The target is an SMI1/KNR4 family protein from Streptomyces.

Target sequence: MMIGDKEGSPSMDALRRLMPPHEGAGEVVDWPRVERAWGLRFPTDFKEFAAVYGAGSMDSHLSLMVPEISAEGRPYGEMEEETLLAQDEWDDDAVAKPEGVTAGAESLLTWGVSAGADLLCWLAQDENPDLWPVVVRIHSKDEWVLYPCGMAEFLRRLIVDDFDDYPLSLELNSGHASPRFLTHAEQRRIRESGRNPWEGIID

Starting nanobody binder, numbered sequentially: EVQLVESGGGLVQAGGSLRLFCAASGFKIKYYKMAWLRQAPGKRREWVALIKKRSSTEYADSVKDRFTISRDNAKNTVSLQMNSLKPEDTAIYFCARQAFGEYDLWGQGTQVTVSS

A model of the two together, with the target as the first chain:
């Protein structure tokens, strides 16, 4: 019952129970090298998520990304591209921003994309990345909504339906049931065997 | 409701050019990566070109410098300009939407035939 000496966030512990990682999940990331290339530190819960789950999808509805770097040592890959897209969307005057937020587009960092094309980001203003709140571009509402929690807590709340207003354009396929998480590599392996990775998911 | 419809295929002589179009309905292409793939008789479907959400592009080595993928978000269309066509480019060409690293929506395809 006592908290152990290995610090995991309570939200990550809850995630592991709600959404057990499959065999072979998780990625080894050279965080010092990645953080130097990206010019920032990443939240502790995100680093734990990468180690336990890695880049992949929840129920084919939400894609979670891990930062990459190019051969030339610059930010690269899906996370870099979705971050640039989020910054473009933030600068679009037609999309409502959260009240009281004065951040510029450069403060956005995208960690996830939904099937409804929502952008799940941190508002990366604080020098301590563990204090970054989640902000979501919700396409069905045509607005940005700020959530005063980290990524792991946001995911926990999403799985257990702990939001007053659902924070994505489309609900997860599993509804209130435990979602299936599959790394991109595992999805590819299953498809190459001729099967649908998401077969058997209850709507 | 949600669909992709290809057009512009046909018969063309080697060395010629052809432009394919893909019309999307029921969703906005602006928020997705879009791709062209092709399937020659008796072969597996192969990737040809990809255009990302911010319009950067990637091409298969076999078509690089000859084919150009582009998008028109206002018209909700994707196109593939094919120049310097070769008989080996003969195939059914498919427009596809990419989500989560996989193609989750396909068109019915349009036939391109390149005669020698």
């Amino acid at each position: 019952m006592m908290i152990g000496d290995k610090e995991g966030s309570p939200s990550m512990d809850a995630l592991r129970r709600l959404m057990p990682p499959h065999e072979g999940a998780g990625e080894v990331v050279d965080w010092p090298r990645v953080e130097r290339a990206w010019g920032l530190r990443f939240p502790t819960d995100f680093k734990e998520f990468a180690a336990v789950y890695g880049a992949g999808s929840m129920d084919s509805h939400l894609s979670l990304m891990v930062p990459e770097i190019s051969a030339e040592g610059r930010p690269y890959g899906e996370m870099e591209e979705e971050t640039l897209l989020a910054q473009d969307e933030w600068d679009d005057d037609a999309v409502a921003k959260p009240e009281g937020v004065t951040a510029g587009a450069e403060s956005l960092l995208t960690w996830g994309v939904s099937a409804g094309a929502d952008l799940l980001c941190w508002l990366a203003q604080d020098e301590n990345p563990d204090l970054w709140p989640v902000v979501v571009r919700i396409h069905s509402k045509d607005e940005w909504v700020l959530y005063p929690c980290g990524m792991a807590e946001f995911l926990r709340r999403l799985i257990v339906d702990d939001f007053d207003d659902y924070p994505l354009s489309l609900e997860l396929n599993s509804g209130h049931a435990s979602p299936r998480f599959l790394t991109h590599a595992e999805q590819r392996r299953i498809r190459e065997s001729g099967r649908n990775p998401w077969e058997g998911i209850i709507d | 409701e949600v669909q992709l419809v290809e057009s512009g295929g046909g018969l063309v002589q080697a060395g010629g050019s052809l432009r394919l179009f893909c019309a999307a309905s029921g969703f906005k292409i602006k928020y997705y990566k879009m791709a062209w793939l092709r399937q020659a008789p008796g072969k597996r479907r192969e990737w040809v070109a990809l255009i990302k959400k911010r319009s950067s592009t990637e091409y298969a080595d076999s078509v690089k410098d000859r084919f150009t993928i582009s998008r028109d978000n206002a018209k909700n269309t994707v196109s593939l300009q094919m120049n310097s066509l070769k008989p080996e480019d003969t195939a059914i060409y498919f427009c596809a939407r990419q989500a989560f690293g996989e193609y989750d929506l396909w068109g019915q395809g349009t036939q391109v035939t390149v005669s020698s």

None of these binders has been made or tested; all structures and binding effects are computed predictions.

## Positions 52 and 100

What's the binding verdict on a binder with phenylalanine in place of Lys52 and glutamine in place of Phe100?

Prediction: Unfavorable, with weaker binding. In the starting binder, Lys52 forms a salt bridge with target Glu81, while Phe100 rests against target residues Ser60 to Ser63, Ser114 and Ala115. The mutant gives up both a charge and a ring and cannot be placed reliably, so neither loss can be singled out. The start remains the working design.

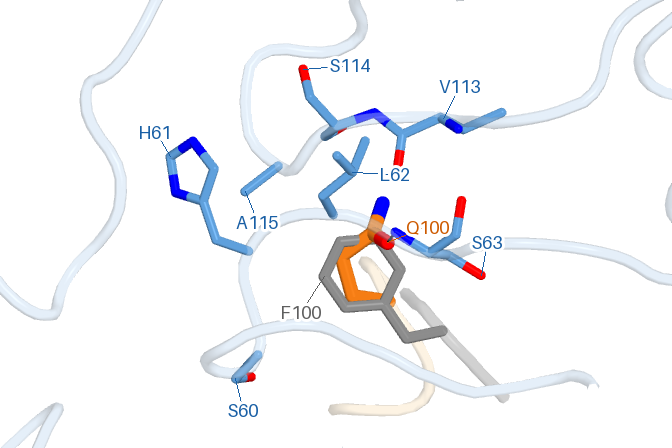
Glutamine in place of Phe100 near target His61, Ser63 and Ser114, with the old side chain gray, the new one orange and target residues blue. Here and below, any dashes link polar atoms that lie close in one sampled model; the text counts only contacts that most of the models share.

## Position 31

What does phenylalanine in place of Tyr31 do to the strength of the complex?

Prediction: Nothing notable, and it is not kept. Either ring in this CDR1 position meets target Ala117 and His139, suggesting the hydroxyl is dispensable. Phenylalanine also touches target Glu89 and Arg137, without a net benefit.

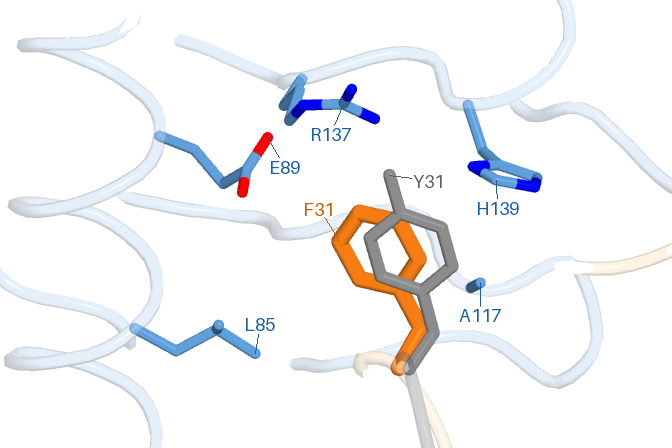
Phenylalanine in place of Tyr31, near target Glu89, Ala117, Arg137 and His139.

## Position 54

Does asparagine in place of Arg54 damage binding?

Prediction: It does; binding suffers. In CDR2, Arg54 lies against target Leu84 and Leu85 and pairs with target Asp88. The mutant's placement is uncertain, but a short, polar side chain probably covers those leucines poorly. Arg54 stays.

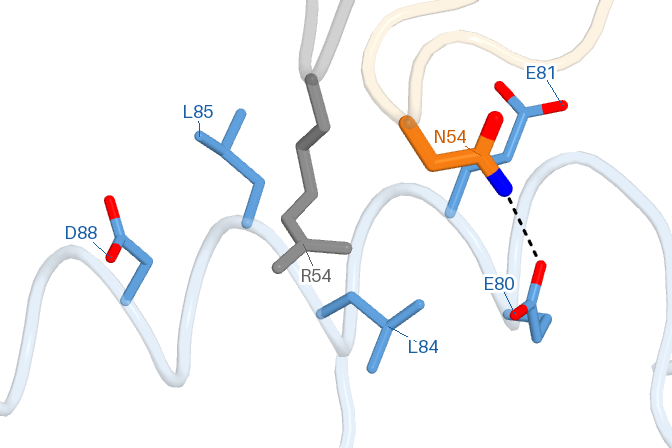
Asparagine in place of Arg54, near target Leu84, Leu85 and Asp88.

## Position 102

Could you tell me whether leucine in place of Glu102 makes this a weaker binder?

Prediction: Yes, a weaker binder. Glu102, in CDR3, forms a salt bridge with target Arg191. Leucine cannot, which may explain the decline, although no dependable bound structure emerges. Glu102 stays.

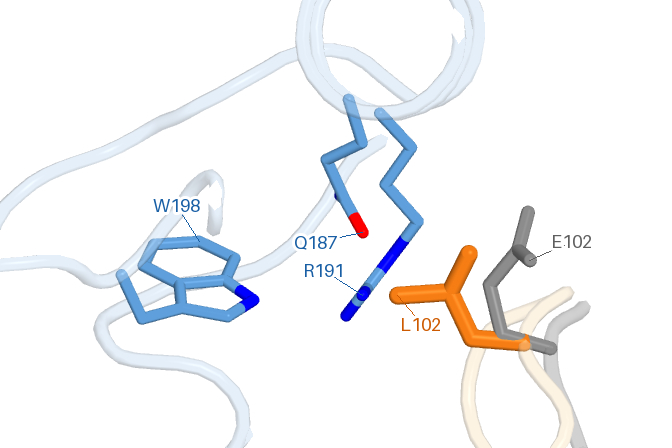
Leucine in place of Glu102, near target Arg191 and Trp198.

## Positions 31 and 100

Is aspartate in place of Tyr31, with tyrosine in place of Phe100, beneficial, detrimental or neutral?

Prediction: Detrimental, so both are dropped. Aspartate removes the ring that meets target Ala117 and His139, while tyrosine adds a hydroxyl to the ring beside target His61 and Ser63. The new contacts are uncertain, and either mutation could be responsible.

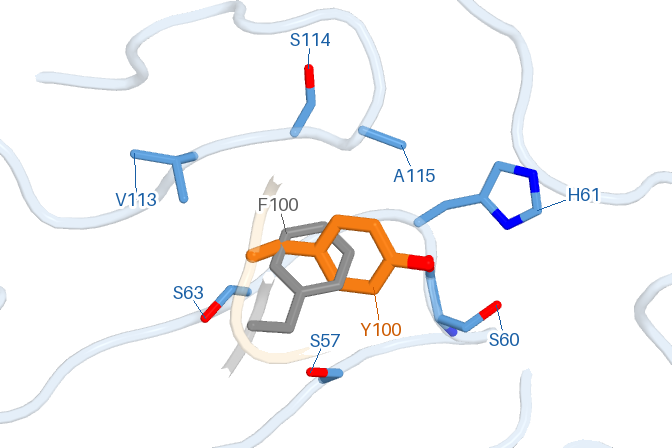
Tyrosine in place of Phe100, near target His61, Ser63 and Ser114.

## Positions 32 and 54

What's the verdict on proline in place of Tyr32 and aspartate in place of Arg54?

Prediction: Unfavorable, with far weaker binding. Tyr32 only grazes target Ala115 and Ala117, but proline may distort its loop. Aspartate could repel target Asp88, which Arg54 attracts. Without a reliable mutant complex, both ideas remain inferences. Neither mutation is kept.

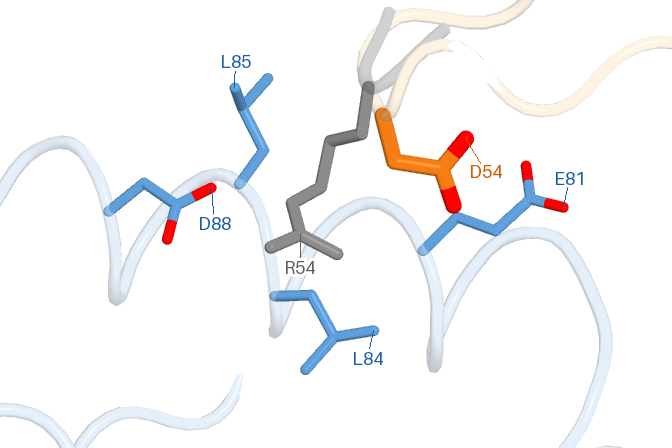
Aspartate in place of Arg54, laid onto the earlier design's pose near target Leu84, Leu85 and Asp88.

## Positions 32 and 52

What do lysine in place of Tyr32 and arginine in place of Lys52 do to the complex?

Prediction: They weaken it greatly and are discarded. Arginine preserves the charge that pairs with target Glu81, and Tyr32 hardly meets the target. The old contacts therefore do not explain so large a loss, and the new ones cannot be established.

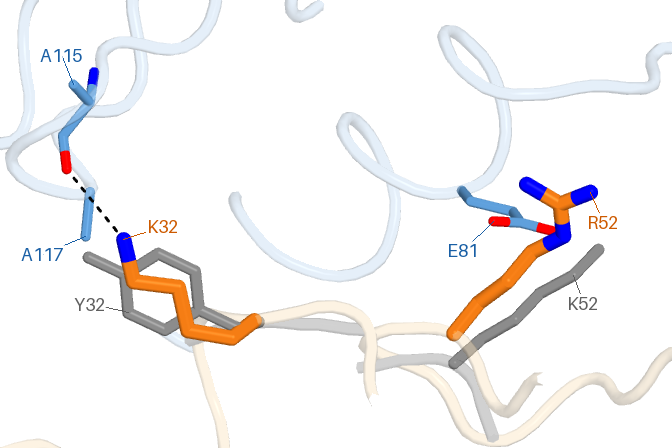
Lysine in place of Tyr32 and arginine in place of Lys52, with target Glu81, Ala115 and Ala117.

## Position 101

Does histidine in place of Gly101 damage binding?

Prediction: It doesn't; binding improves. Glycine makes no lasting contact, whereas histidine hydrogen-bonds to target Glu78 and His184 and leans on the latter. It seems to fill an unused polar site, and the binder's neighboring Phe100 gains contact with target Val113. This mutant becomes the working design.

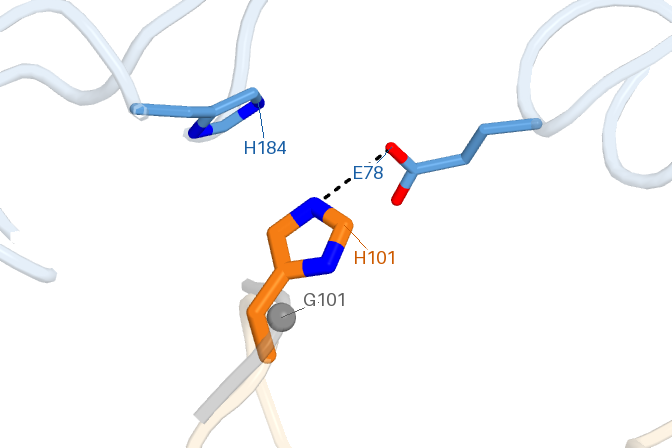
Histidine in place of Gly101, near target Glu78 and His184.

## Position 100

Might leucine in place of Phe100 make this a weaker binder?

Prediction: Not weaker; stronger, in fact. Leucine keeps contact with target His61, Leu62 and Val113 to Ala115 but lets go of Ser60 and Ser63. The contacts alone do not explain the gain, though a smaller side chain may fit more easily. Leu100 is carried forward.

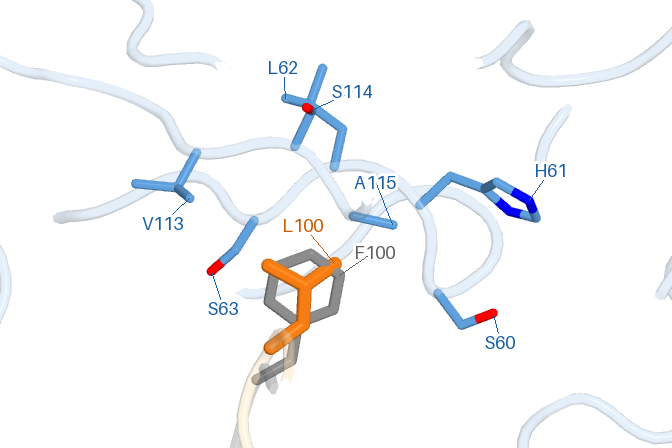
Leucine in place of Phe100, near target His61, Leu62 and Val113 to Ala115.

## Positions 33 and 99

Which label suits arginine in place of Lys33 with histidine in place of Ala99: beneficial, detrimental or neutral?

Prediction: Beneficial. In the working design, Lys33 has no steady partner and Ala99 only brushes target Ala115. Arg33 forms a salt bridge with target Glu81, as binder Lys52 loses its own. His99 hydrogen-bonds to the target backbone at Ser114 and Ala115, and binder Tyr31 gains a hydrogen bond to target Glu89. Both mutations are kept, though their contributions cannot be separated.

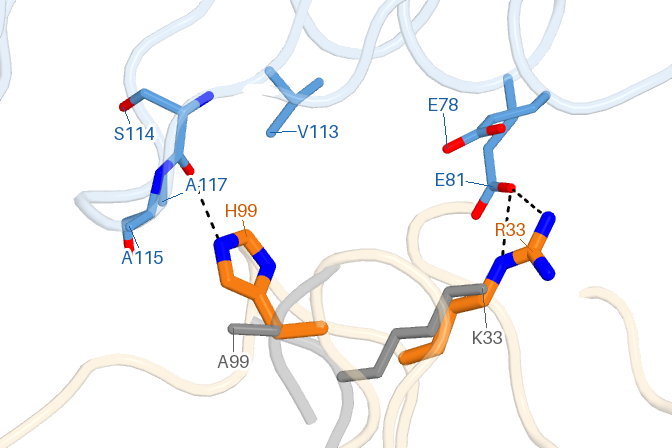
Arginine in place of Lys33 and histidine in place of Ala99, with target Glu81, Ser114 and Ala115.

## Position 100 again

What's the binding verdict on aspartate in place of Leu100?

Prediction: Indifferent, with no real change. Leucine's packing against target His61 and Val113 to Ala115 gives way to hydrogen bonds with target Ser57, Ser63 and His184. The polar contacts apparently make up for the lost packing. Leu100 stays.

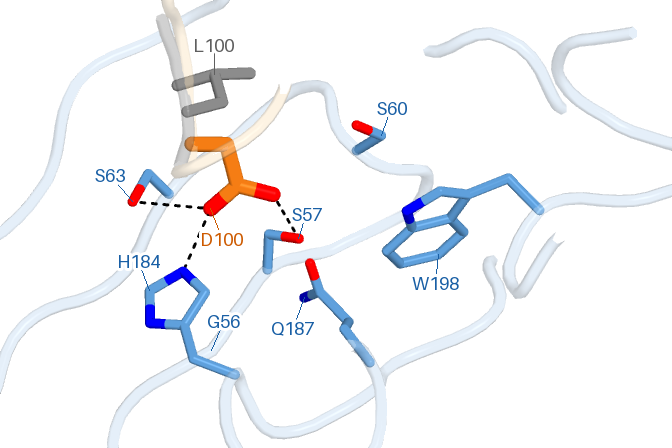
Aspartate in place of Leu100, near target Ser57, Ser63 and His184.

## Positions 31 and 33

How do asparagines in place of Tyr31 and Arg33 affect the strength of the complex?

Prediction: They weaken it. Asn31 loses tyrosine's hold on target Glu89 and only skims His139, while Asn33 loses the salt bridge to target Glu81. Binder Lys52 recovers that bridge, seemingly without making up the difference. Either mutation may be responsible, and neither is kept.

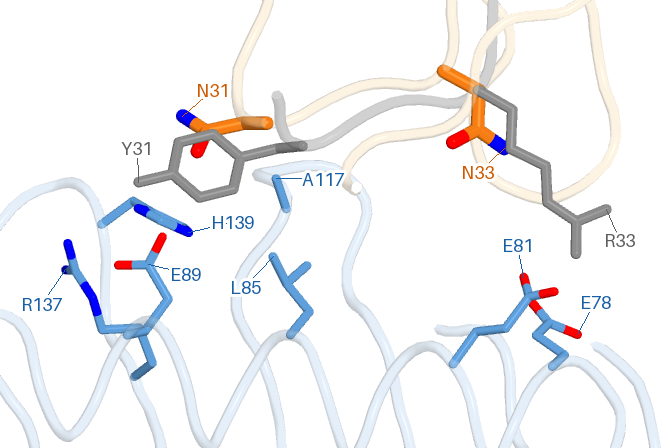
Asparagines in place of Tyr31 and Arg33, with target Glu81, Glu89 and His139.

## Positions 101 and 102

Do serine in place of His101 and aspartate in place of Glu102 damage binding?

Prediction: They do; binding suffers badly. Ser101 still touches target His184 but loses the hydrogen bonds to it and to target Glu78. Asp102 retains the salt bridge with target Arg191, but neither the packing against it nor a hydrogen bond to target Trp198. Shorter reach may matter at either position, and both mutations are dropped.

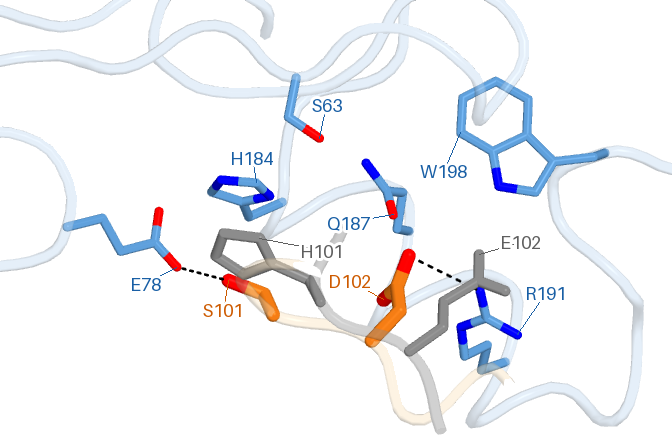
Serine in place of His101 and aspartate in place of Glu102, with target Glu78, His184, Arg191 and Trp198.

## Position 31 again

Would valine in place of Tyr31 make this a weaker binder?

Prediction: Yes, a weaker one. Valine sits against target Ala117 and loses tyrosine's contacts with target Glu89 and His139. Since phenylalanine is tolerated in the starting binder, the missing ring probably matters more than the hydroxyl. Tyr31 stays.

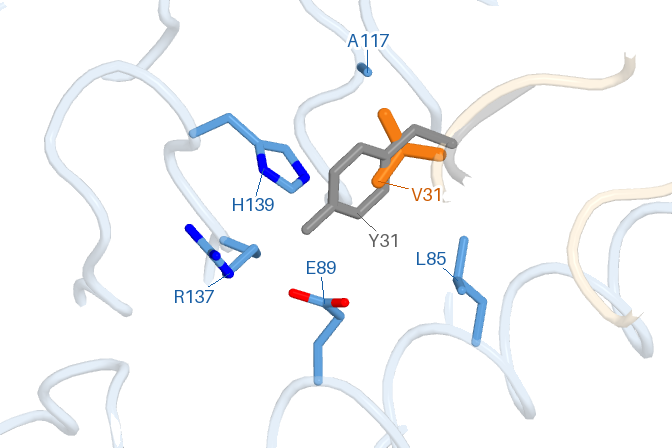
Valine in place of Tyr31, near target Glu89, Ala117 and His139.

## Positions 32 and 54 again

Is leucine in place of Tyr32, with tyrosine in place of Arg54, beneficial, detrimental or neutral?

Prediction: Strongly detrimental, so neither is kept. In the working design, Tyr32 rests on target Ala117, and Arg54 engages target Leu84 and Asp88. The mutant has no trustworthy placement. Every mutant lacking Tyr32 fares very poorly, hinting at a structural role, but each carries a second mutation.

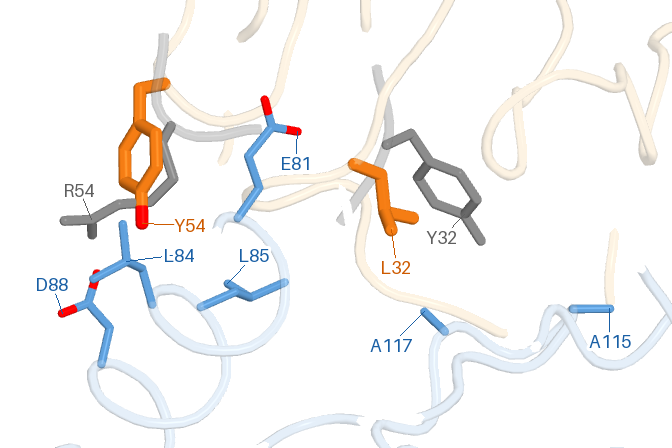
Leucine in place of Tyr32 and tyrosine in place of Arg54, with target Leu84, Asp88 and Ala117.

## Positions 28 and 31

What's the verdict on arginine in place of Lys28 and phenylalanine in place of Tyr31?

Prediction: Favorable, with stronger binding. Lys28 has no stable contact, whereas Arg28 forms a salt bridge with target Asp142 despite the like charge of target Arg137 nearby. Phe31 gives up the hydrogen bond to target Glu89 but lies against Glu89, Arg137 and His139. Phenylalanine's earlier neutral result points toward Arg28, though in a different background. Both join the working design.

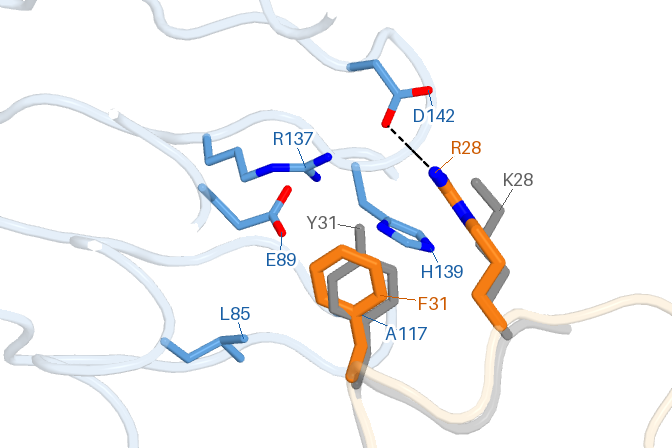
Arginine in place of Lys28 and phenylalanine in place of Tyr31, with target Glu89, Arg137, His139 and Asp142.

## Position 54 again

What does methionine in place of Arg54 do to the strength of the complex?

Prediction: It strengthens it and is kept. Methionine gives up the salt bridge to target Asp88 but covers target Leu85 as well as Leu84. Set beside asparagine's result, this suggests that a long, flexible side chain against the leucines matters more than positive charge.

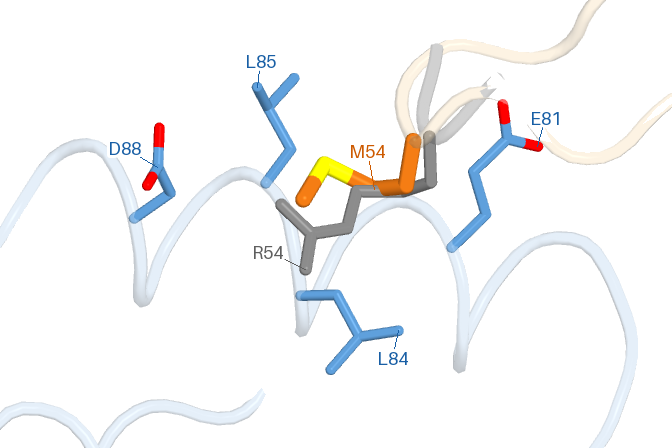
Methionine in place of Arg54, near target Leu84, Leu85 and Asp88.

## What does this target want from a binder?

The best design overall, predicted to bind far better than the start, carries Arg28, Phe31, Arg33, Met54, His99, Leu100 and His101.

Final sequence: EVQLVESGGGLVQAGGSLRLFCAASGFRIKFYRMAWLRQAPGKRREWVALIKKMSSTEYADSVKDRFTISRDNAKNTVSLQMNSLKPEDTAIYFCARQHLHEYDLWGQGTQVTVSS

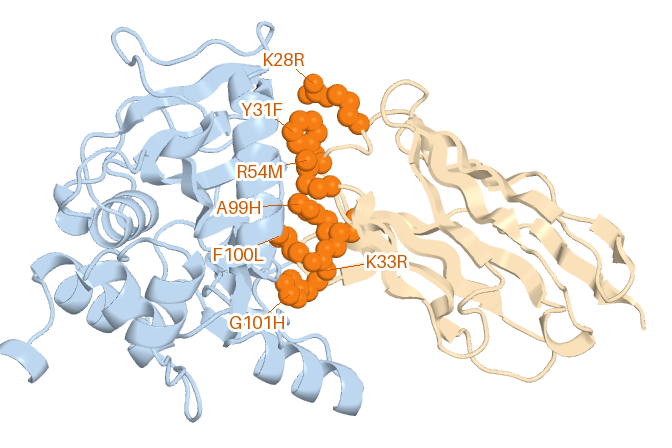
The whole final complex, with the target pale blue, the binder pale orange and side chains that differ from the start as orange spheres.

The predictions favor positive CDR1 and CDR2 side chains facing the target's acidic residues: binder Arg28 at Asp142, Lys30 at Asp88 and Glu89, Arg33 at Glu81, and Lys53 at Glu82. Alongside these charges, they favor an aromatic ring at binder position 31 against target His139, and methionine at 54 across target Leu84 and Leu85.

In CDR3, they favor histidine at 99 for the target backbone, histidine at 101 for target Glu78 and His184, and glutamate at 102 for target Arg191. Position 100 prefers leucine to phenylalanine, with aspartate about as good as leucine.

They disfavor valine at binder position 31, asparagine at 54 and leucine at 102. On the less direct evidence of paired mutations, they also argue against replacing Tyr32 or Lys52, or shortening residues 101 and 102 together.